A nanobody against a FxLYD domain-containing protein

The chemical problem at this site was to cover a mixed surface. The target, a FxLYD domain-containing protein from Lentilactobacillus parafarraginis, presented mostly β-strands, with hydrophobic side chains lying among acids, amides and bases. A binder had to bury the greasy groups without stranding the polar ones. All the structures and binding effects I describe came from a structure prediction model, and none from the bench.

The target sequence: MKTIRFKQTKNDYGYKTYSANVKNTTDFSFKSFSVNVKLLNANKTVIDTQPIFINDWDKGQTNRFEFTTNKRFSNYNIVKDLVD

The starting nanobody: QVQLQESGGGLVQAGGSLRLSCAASGRDSSLWVMGWFRQAPGKEREFVTAIISSGRVTNYADSVKGRFTISRDNAKNTAYLQMNSLKPEDTAVYYCAGLSSSSRYMSYSNLYWGQGTQVTVSS

Predicted structure:
């Protein structure tokens, strides 16, 4: 599983949207797929959890990972949550 | 298309319990994902938890783990949030959110939102 690099794609009065286009490089197709993005401060403390849900993510296909927050964060970790 | 209606909010003493409901209605109201967010006065809206149509539950926000339980009744298109051991910091407007199975990915712009229900926890 490769590192996902989000970039800011929108700013709505402080609510910033972060997006990445992610290719399914596994051997599996997913009807549903979800991860949680743990937002970290400079001390590596989790300050927020942001869900990402993906539908119909076939092997080799690209889908969009996206979340929106107005919290300031320094880094993030991605934790796998649900797979069907 | 889809309307979400929350109920069950109110005033409760610290240590008490409340059960919130979110009923989905309208065309295509069998949502793939149903979940809860909350927003306290002067604070950012935060994710609480979600449940998918299979009944599987996503991770709970750290602040509510062990105290809150999400469930759903697909026959009624309704999700529930059982809130136990309530604390004053749980005071917020609780919003139901839903995601249609026709959506390829979650975005805030493609979530259905309820109008919110106030939960107030007094000491």
């Amino acid at each position: 599983m490769k590192t996902i690099r989000f970039k800011q794609t929108k700013n709505d009065y402080g609510y910033k949207t972060y997006s990445a286009n992610v290719k399914n490089t596994t051997d599996f197709s997913f009807k549903s797929f979800s991860v949680n993005v743990k937002l970290l401060n400079a001390n590596k403390t989790v300050i927020d959890t942001q869900p990402i849900f993906i539908n119909d993510w076939d092997k080799g296909q690209t889908n969009r990972f996206e979340f929106t927050t107005n919290k300031r964060f320094s880094n993030y970790n991605i934790v796998k949550d649900l797979v069907d | 298309q889809v309307q979400l209606q929350e109920s069950g909010g109110g005033l409760v003493q610290a240590g008490g319990s409340l059960r919130l409901s979110c009923a989905a209605s309208g065309r295509d109201s069998s949502l793939w994902v149903m979940g809860w967010f909350r927003q306290a006065p002067g604070k950012e809206r935060e994710f609480v938890t979600a449940i998918i149509s299979s009944g599987r539950v996503t991770n709970y926000a750290d602040s509510v783990k062990g105290r809150f339980t999400i469930s759903r009744d697909n026959a009624k298109n309704t999700a529930y949030l059982q809130m136990n051991s309530l604390k004053p910091e749980d005071t917020a407007v609780y919003y139901c959110a839903g995601l249609s199975s026709s959506s390829r990915y979650m975005s805030y712009s493609n979530l259905y939102w309820g109008q919110g229900t106030q939960v107030t926890v007094s000491s």

I number residues sequentially along each chain, without an antibody numbering scheme. At the start, the nanobody's Trp32 and Val33 in CDR1 and Met106 in CDR3 gathered around target Phe53. CDR2 met the target strand from Asp81 to Asp84, while the CDR3 backbone hydrogen-bonded to target Phe53 and Asn55. Each mutation was made in the nanobody, on the best design so far.

Mutant 1. Changing serine 103 to arginine, in CDR3, was predicted to be deleterious. The serine had hydrogen-bonded to target Asn55 through its backbone, and the mutant could not be placed reliably. Arginine has the same backbone, so its bulk or charge may have disturbed the loop.

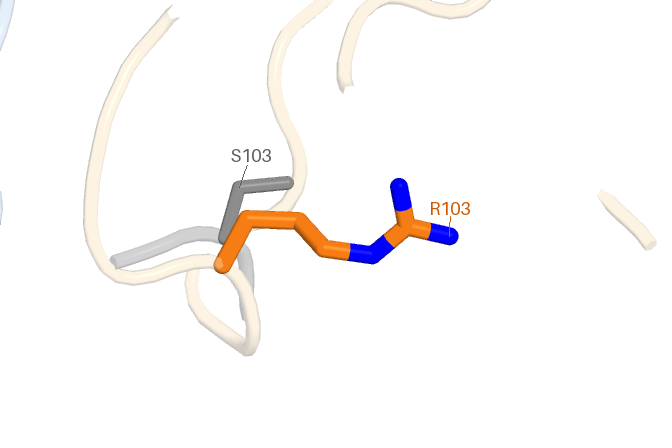
Serine 103 to arginine, with the old side chain gray and the new one orange; target residues, blue in these close-ups, are too distant to appear here. Each close-up shows one of several predicted models, with close polar atoms joined by dashes; the text counts only contacts that most of the models share.

Mutant 2. Serine 101 to threonine and tyrosine 108 to alanine, both in CDR3, together improved predicted binding. Ser101 had made a backbone hydrogen bond to target Asn55, which threonine only grazed. Tyr108 had rested on target Thr68, whereas alanine hardly reached Thr68 or Glu66. Nanobody Ser107 also lost its bond to target Glu66. These thinner contacts did not explain the gain, but both mutations were kept.

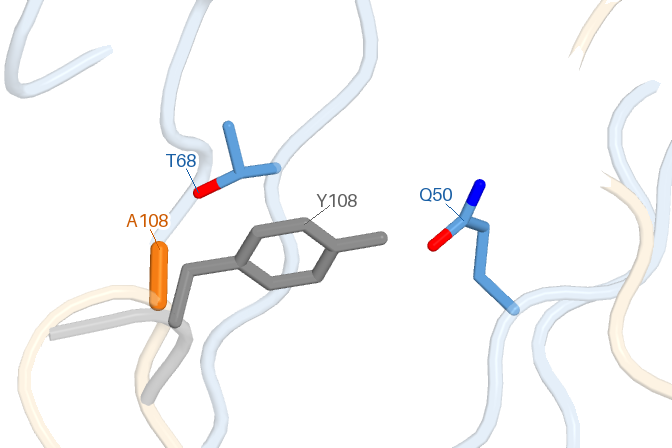
Tyrosine 108 to alanine, with target Gln50 and Thr68.

Mutant 3. With asparagine 59 to lysine in CDR2 and tyrosine 105 to serine in CDR3, predicted binding was greatly reduced. Asn59 had held target Asp81 through both backbone and side chain, and Tyr105 had lain against target Arg64. No dependable complex emerged, and either substitution could have been responsible.

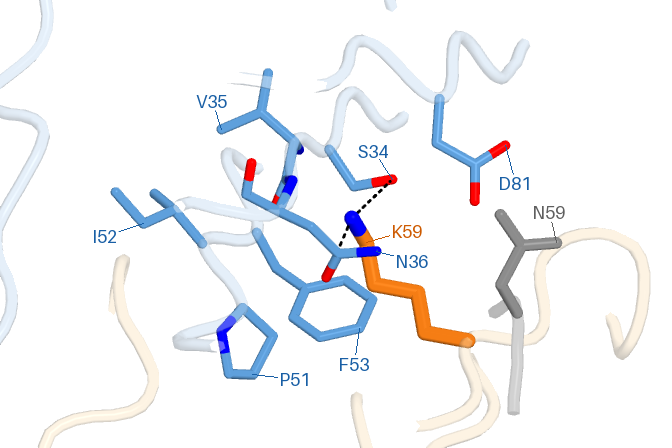
Asparagine 59 to lysine, with target residues including Asn36, Phe53 and Asp81.

Mutant 4. Serine 54 to asparagine in CDR2, paired with tyrosine 105 to glycine, came out far behind in the prediction. Ser54 had hydrogen-bonded to target Asp84, and glycine left no side chain to meet target Arg64. The model found no convincing arrangement of the chains.

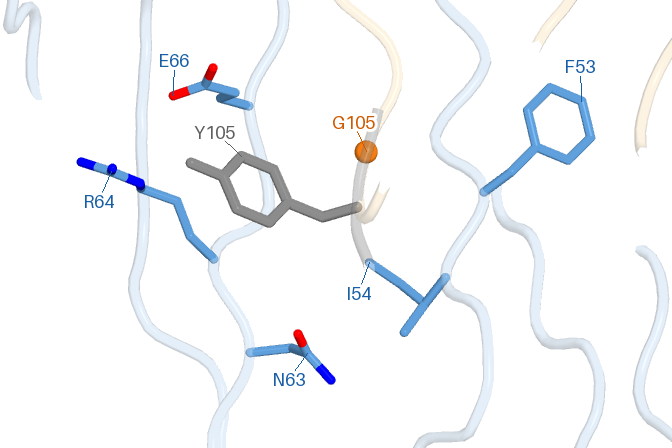
Tyrosine 105 to glycine, with target residues including Asn63, Arg64 and Glu66.

Mutant 5. Tyrosine 105 to glycine alone was predicted to be strongly deleterious. The binding mode was again uncertain, so this mutation was enough to account for the previous result. An aromatic ring offers arginine a broad, electron-rich face, and I infer that covering target Arg64 mattered. Glycine may also have loosened the loop.

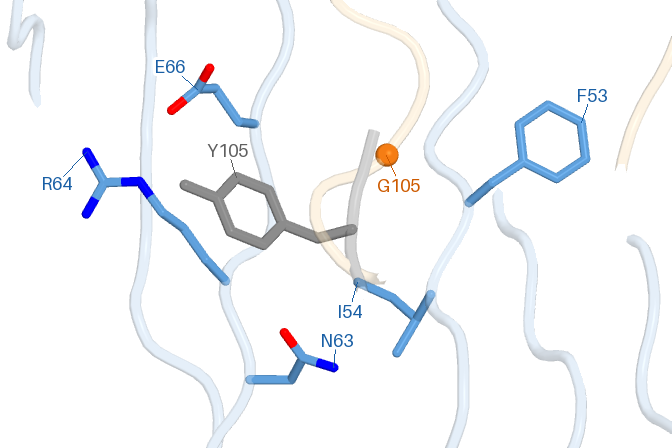
Tyrosine 105 to glycine, laid onto the earlier design's pose near target Arg64 and Glu66.

Mutant 6. Leucine 99 to asparagine and serine 103 to glycine, both in CDR3, sharply reduced predicted binding. Leu99 had touched target Phe53, and Ser103 had made its backbone bond to target Asn55. The mutant had no trustworthy placement. A polar amide beside the ring or a more flexible loop could each have been costly.

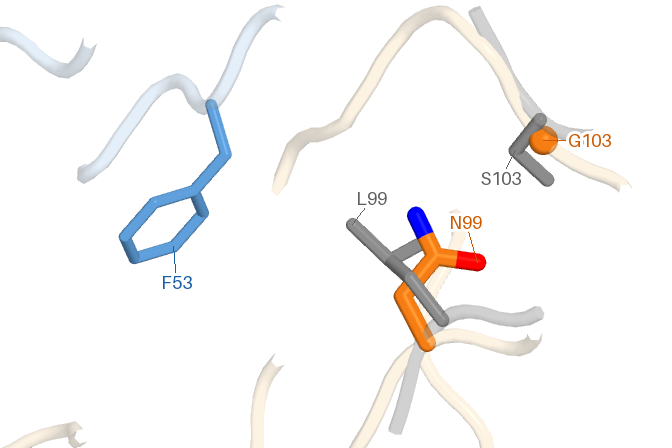
Serine 103 to glycine and leucine 99 to asparagine, with target Phe53.

Mutant 7. Alanine 108 to arginine, in CDR3, fell far behind in the prediction. Where alanine had skimmed target Glu66 and Thr68, arginine reached target Tyr15 but formed no salt bridge. Elsewhere, nanobody Trp32 lost a hydrogen bond to target Ser32, and nanobody Lys65 came close to target Lys38. Repulsion between those lysines may have contributed.

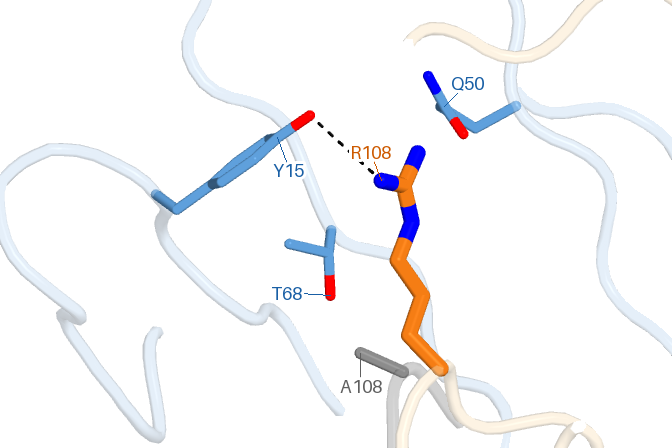
Alanine 108 to arginine, with target Tyr15, Gln50 and Thr68.

Mutant 8. Predicted binding was reduced by serine 54 to phenylalanine together with valine 57 to threonine, both in CDR2. Phenylalanine gave up the hydrogen bond to target Asp84 and found no lasting partner. Thr57 sat more closely against target Leu82 than valine had, but nanobody Ile52 and Arg56 lost contact with that leucine. New contacts, including a salt bridge from nanobody Asp62 to target Lys38, apparently did not compensate.

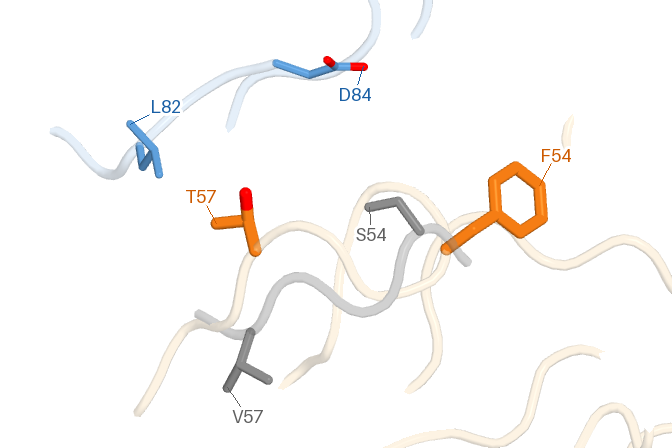
Valine 57 to threonine and serine 54 to phenylalanine, with target Leu82 and Asp84.

Mutant 9. Threonine 58 to serine, in CDR2, was predicted to be beneficial. Threonine had been pressed against target Phe53 and Asp81, while serine hydrogen-bonded to Asp81. Nanobody Ile52 now reached target Phe53, and nanobody Asn59 gained a bond to target Asn36. Removing a methyl group while retaining the hydroxyl probably let the loop settle. Ser58 was carried forward.

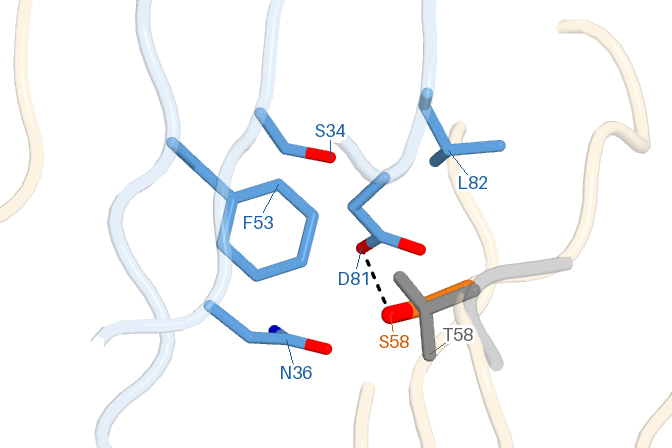
Threonine 58 to serine, with target residues including Asn36, Phe53 and Asp81.

Mutant 10. Methionine 106 to glycine and serine 107 to lysine, in CDR3, came out far behind in the prediction. Met106 had covered target Pro51 and Phe53 and paired with the Phe53 backbone, while Ser107 had only brushed target Glu66. No reliable complex formed. I suspect the loss of hydrophobic cover, although the lysine was never tested separately.

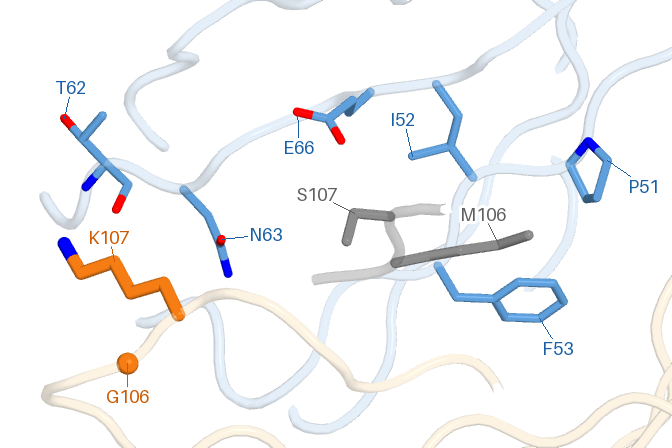
Methionine 106 to glycine and serine 107 to lysine, laid onto the earlier design's pose near target Pro51, Phe53 and Glu66.

Mutant 11. Alanine 50 to glutamate in CDR2, with serine 103 to glutamine in CDR3, was predicted to be highly deleterious. Ala50 had sat against target Phe53, and Ser103 by now lay only lightly against target Asn55. The model could not settle on a placement. Burying a carboxylate beside that ring would be expensive, though the glutamine may have shared the blame.

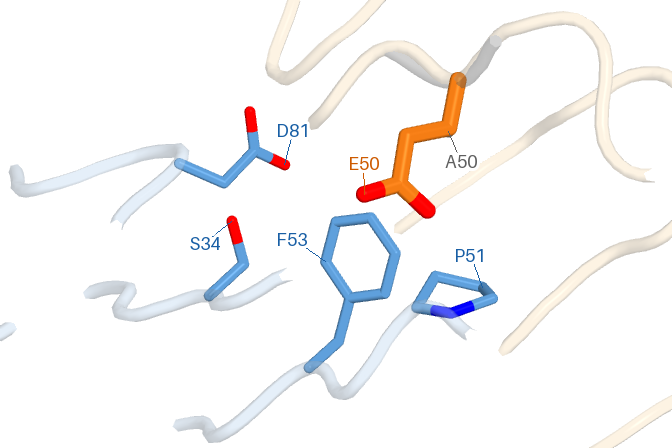
Alanine 50 to glutamate, laid onto the earlier design's pose near target Pro51, Phe53 and Asp81.

Mutant 12. For isoleucine 52 to aspartate and serine 58 to alanine, in CDR2, predicted binding dropped steeply. Isoleucine had bridged target Phe53 and Leu82, whereas aspartate merely grazed target Ser32. Ala58 touched target Phe53 but had no hydroxyl for Asp81. Neighboring hydrogen bonds to target Asn36, Val83 and Asp84 disappeared too, suggesting that the loop's grip had loosened broadly.

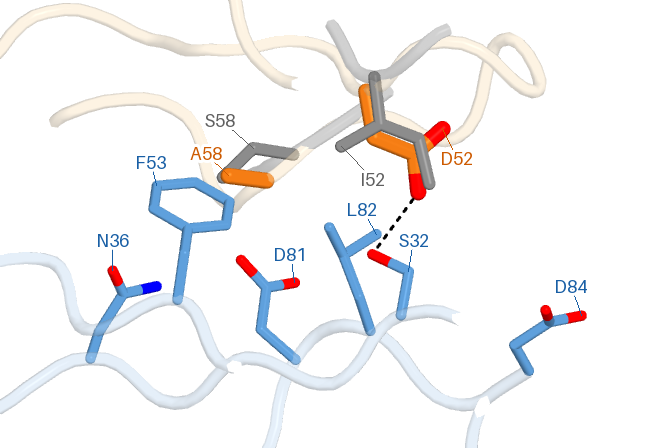
Serine 58 to alanine and isoleucine 52 to aspartate, with target residues including Phe53, Asp81 and Leu82.

Mutant 13. Serine 103 to glutamine and tyrosine 105 to asparagine, in CDR3, greatly reduced predicted binding. Glutamine, like serine, scarcely met target Asn55. Asparagine abandoned target Arg64, and CDR2 lost hydrogen bonds to target Asn36, Asp81 and Asp84. This fitted a need for the ring at 105, without clearing the glutamine.

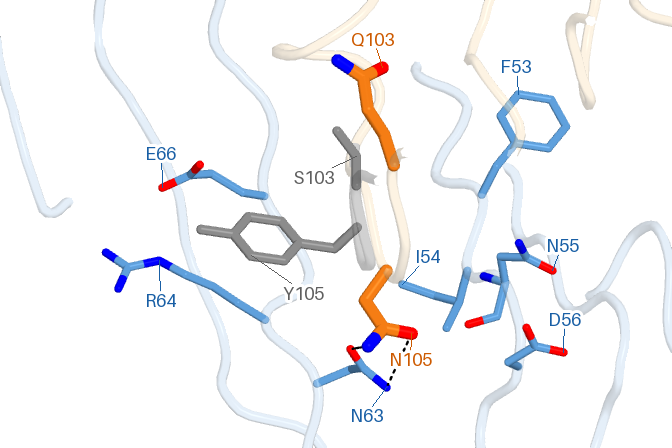
Tyrosine 105 to asparagine and serine 103 to glutamine, with target residues including Asn55 and Arg64.

Mutant 14. Valine 33 to alanine in CDR1 and serine 58 to lysine in CDR2 finished far behind in the prediction. Val33 had leaned on target Phe53, and Ser58 had bonded to target Asp81. The resulting complex was too uncertain to interpret. Alanine may have left a gap, or lysine may have been too long despite its complementary charge.

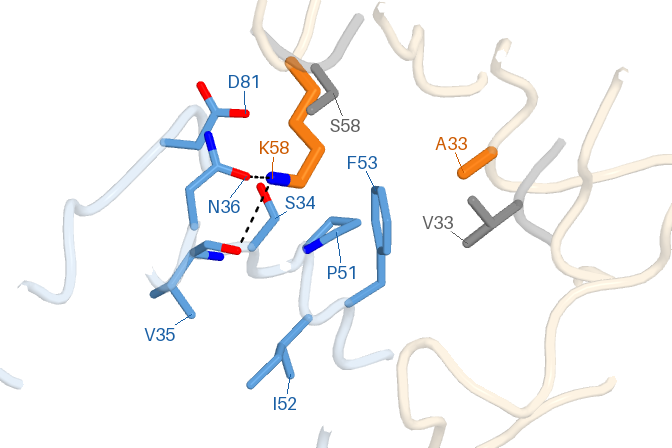
Serine 58 to lysine and valine 33 to alanine, with target residues including Phe53 and Asp81.

Mutant 15. Serine 54 to aspartate, in CDR2, was predicted to be deleterious. The hydrogen bond to target Asp84 vanished, and nothing steady replaced it at this position. Like phenylalanine earlier, a charged aspartate could not donate that bond, and it probably added repulsion.

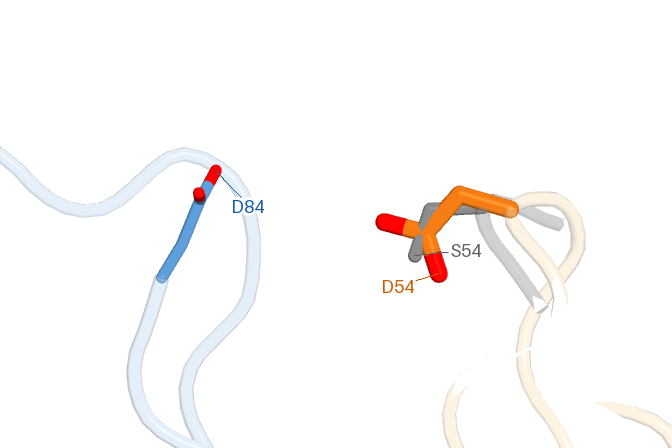
Serine 54 to aspartate, with target Asp84.

Mutant 16. Threonine 101 to lysine, in CDR3, left predicted binding essentially unchanged. A faint contact with target Asn55 became a backbone hydrogen bond, which needs no particular side chain. The position seemed tolerant, and threonine stayed.

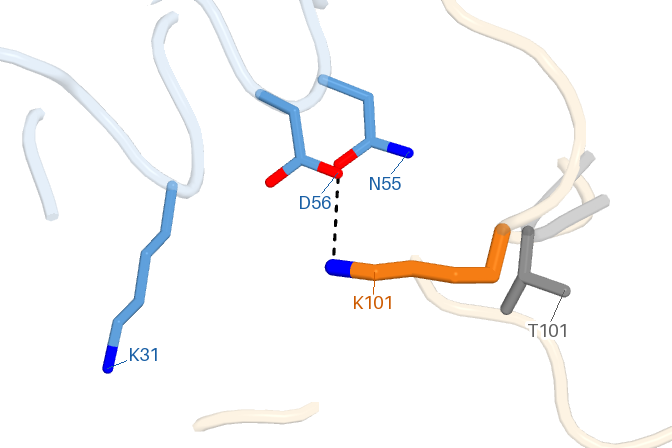
Threonine 101 to lysine, with target Lys31, Asn55 and Asp56.

Mutant 17. Leucine 99 to valine and alanine 108 to arginine, in CDR3, came out ahead in the prediction, and both were kept. Leucine had only skirted target Phe53, and valine made no stable target contact. Arg108 reached well beyond alanine, lying against target Tyr15 and Thr68 and forming a salt bridge with target Asp12. The same arginine had fared badly in mutant 7, without that bridge. Val99, the intervening Ser58, or both may have let it fit.

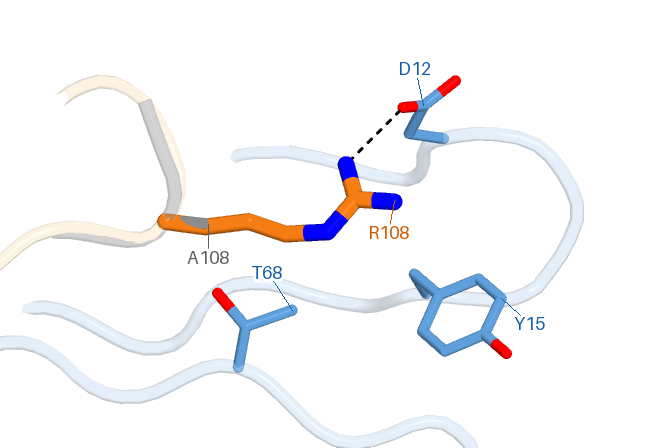
Alanine 108 to arginine, with target Asp12, Tyr15 and Thr68.

That last mutant was the best overall, far ahead of the start in the prediction and with a confidently modelled interface. It differed from the start by Ser58, Val99, Thr101 and Arg108.

The final nanobody: QVQLQESGGGLVQAGGSLRLSCAASGRDSSLWVMGWFRQAPGKEREFVTAIISSGRVSNYADSVKGRFTISRDNAKNTAYLQMNSLKPEDTAVYYCAGVSTSSRYMSRSNLYWGQGTQVTVSS

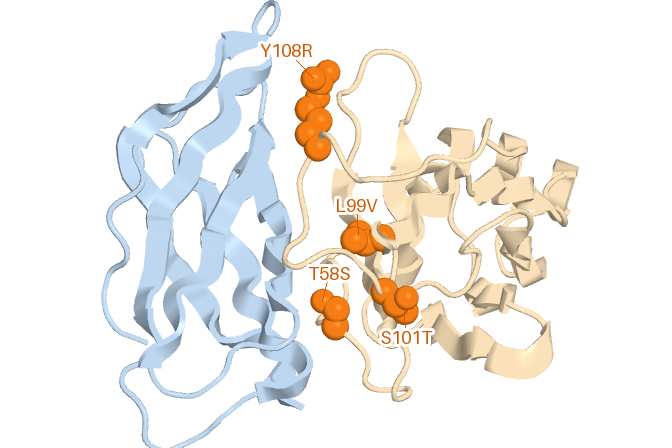
The final complex, with the target pale blue, the nanobody pale orange and the side chains that differ from the start as orange spheres.

So what did this target want? The predictions favored hydrophobic cover for target Phe53, supplied by nanobody Trp32, Val33, Ala50, Ile52 and Met106. Mutants that shrank or charged this cluster did badly, though each carried a second mutation. Against target Asp81 and Asp84, the predictions favored small hydrogen-bond donors at nanobody positions 58 and 54, alongside Asn59 and the salt bridge from Arg56.

In CDR3, they favored the Tyr105 ring against target Arg64 and a backbone able to bond to target Phe53 and Asn55. Position 101 had some freedom, while arginine at 108 was favored only in the setting where it reached target Asp12. The changes to avoid, by these predictions, were stripping the ring from 105, placing an acid at 54 or beside the hydrophobic center, and replacing Ser103 with a long, charged side chain.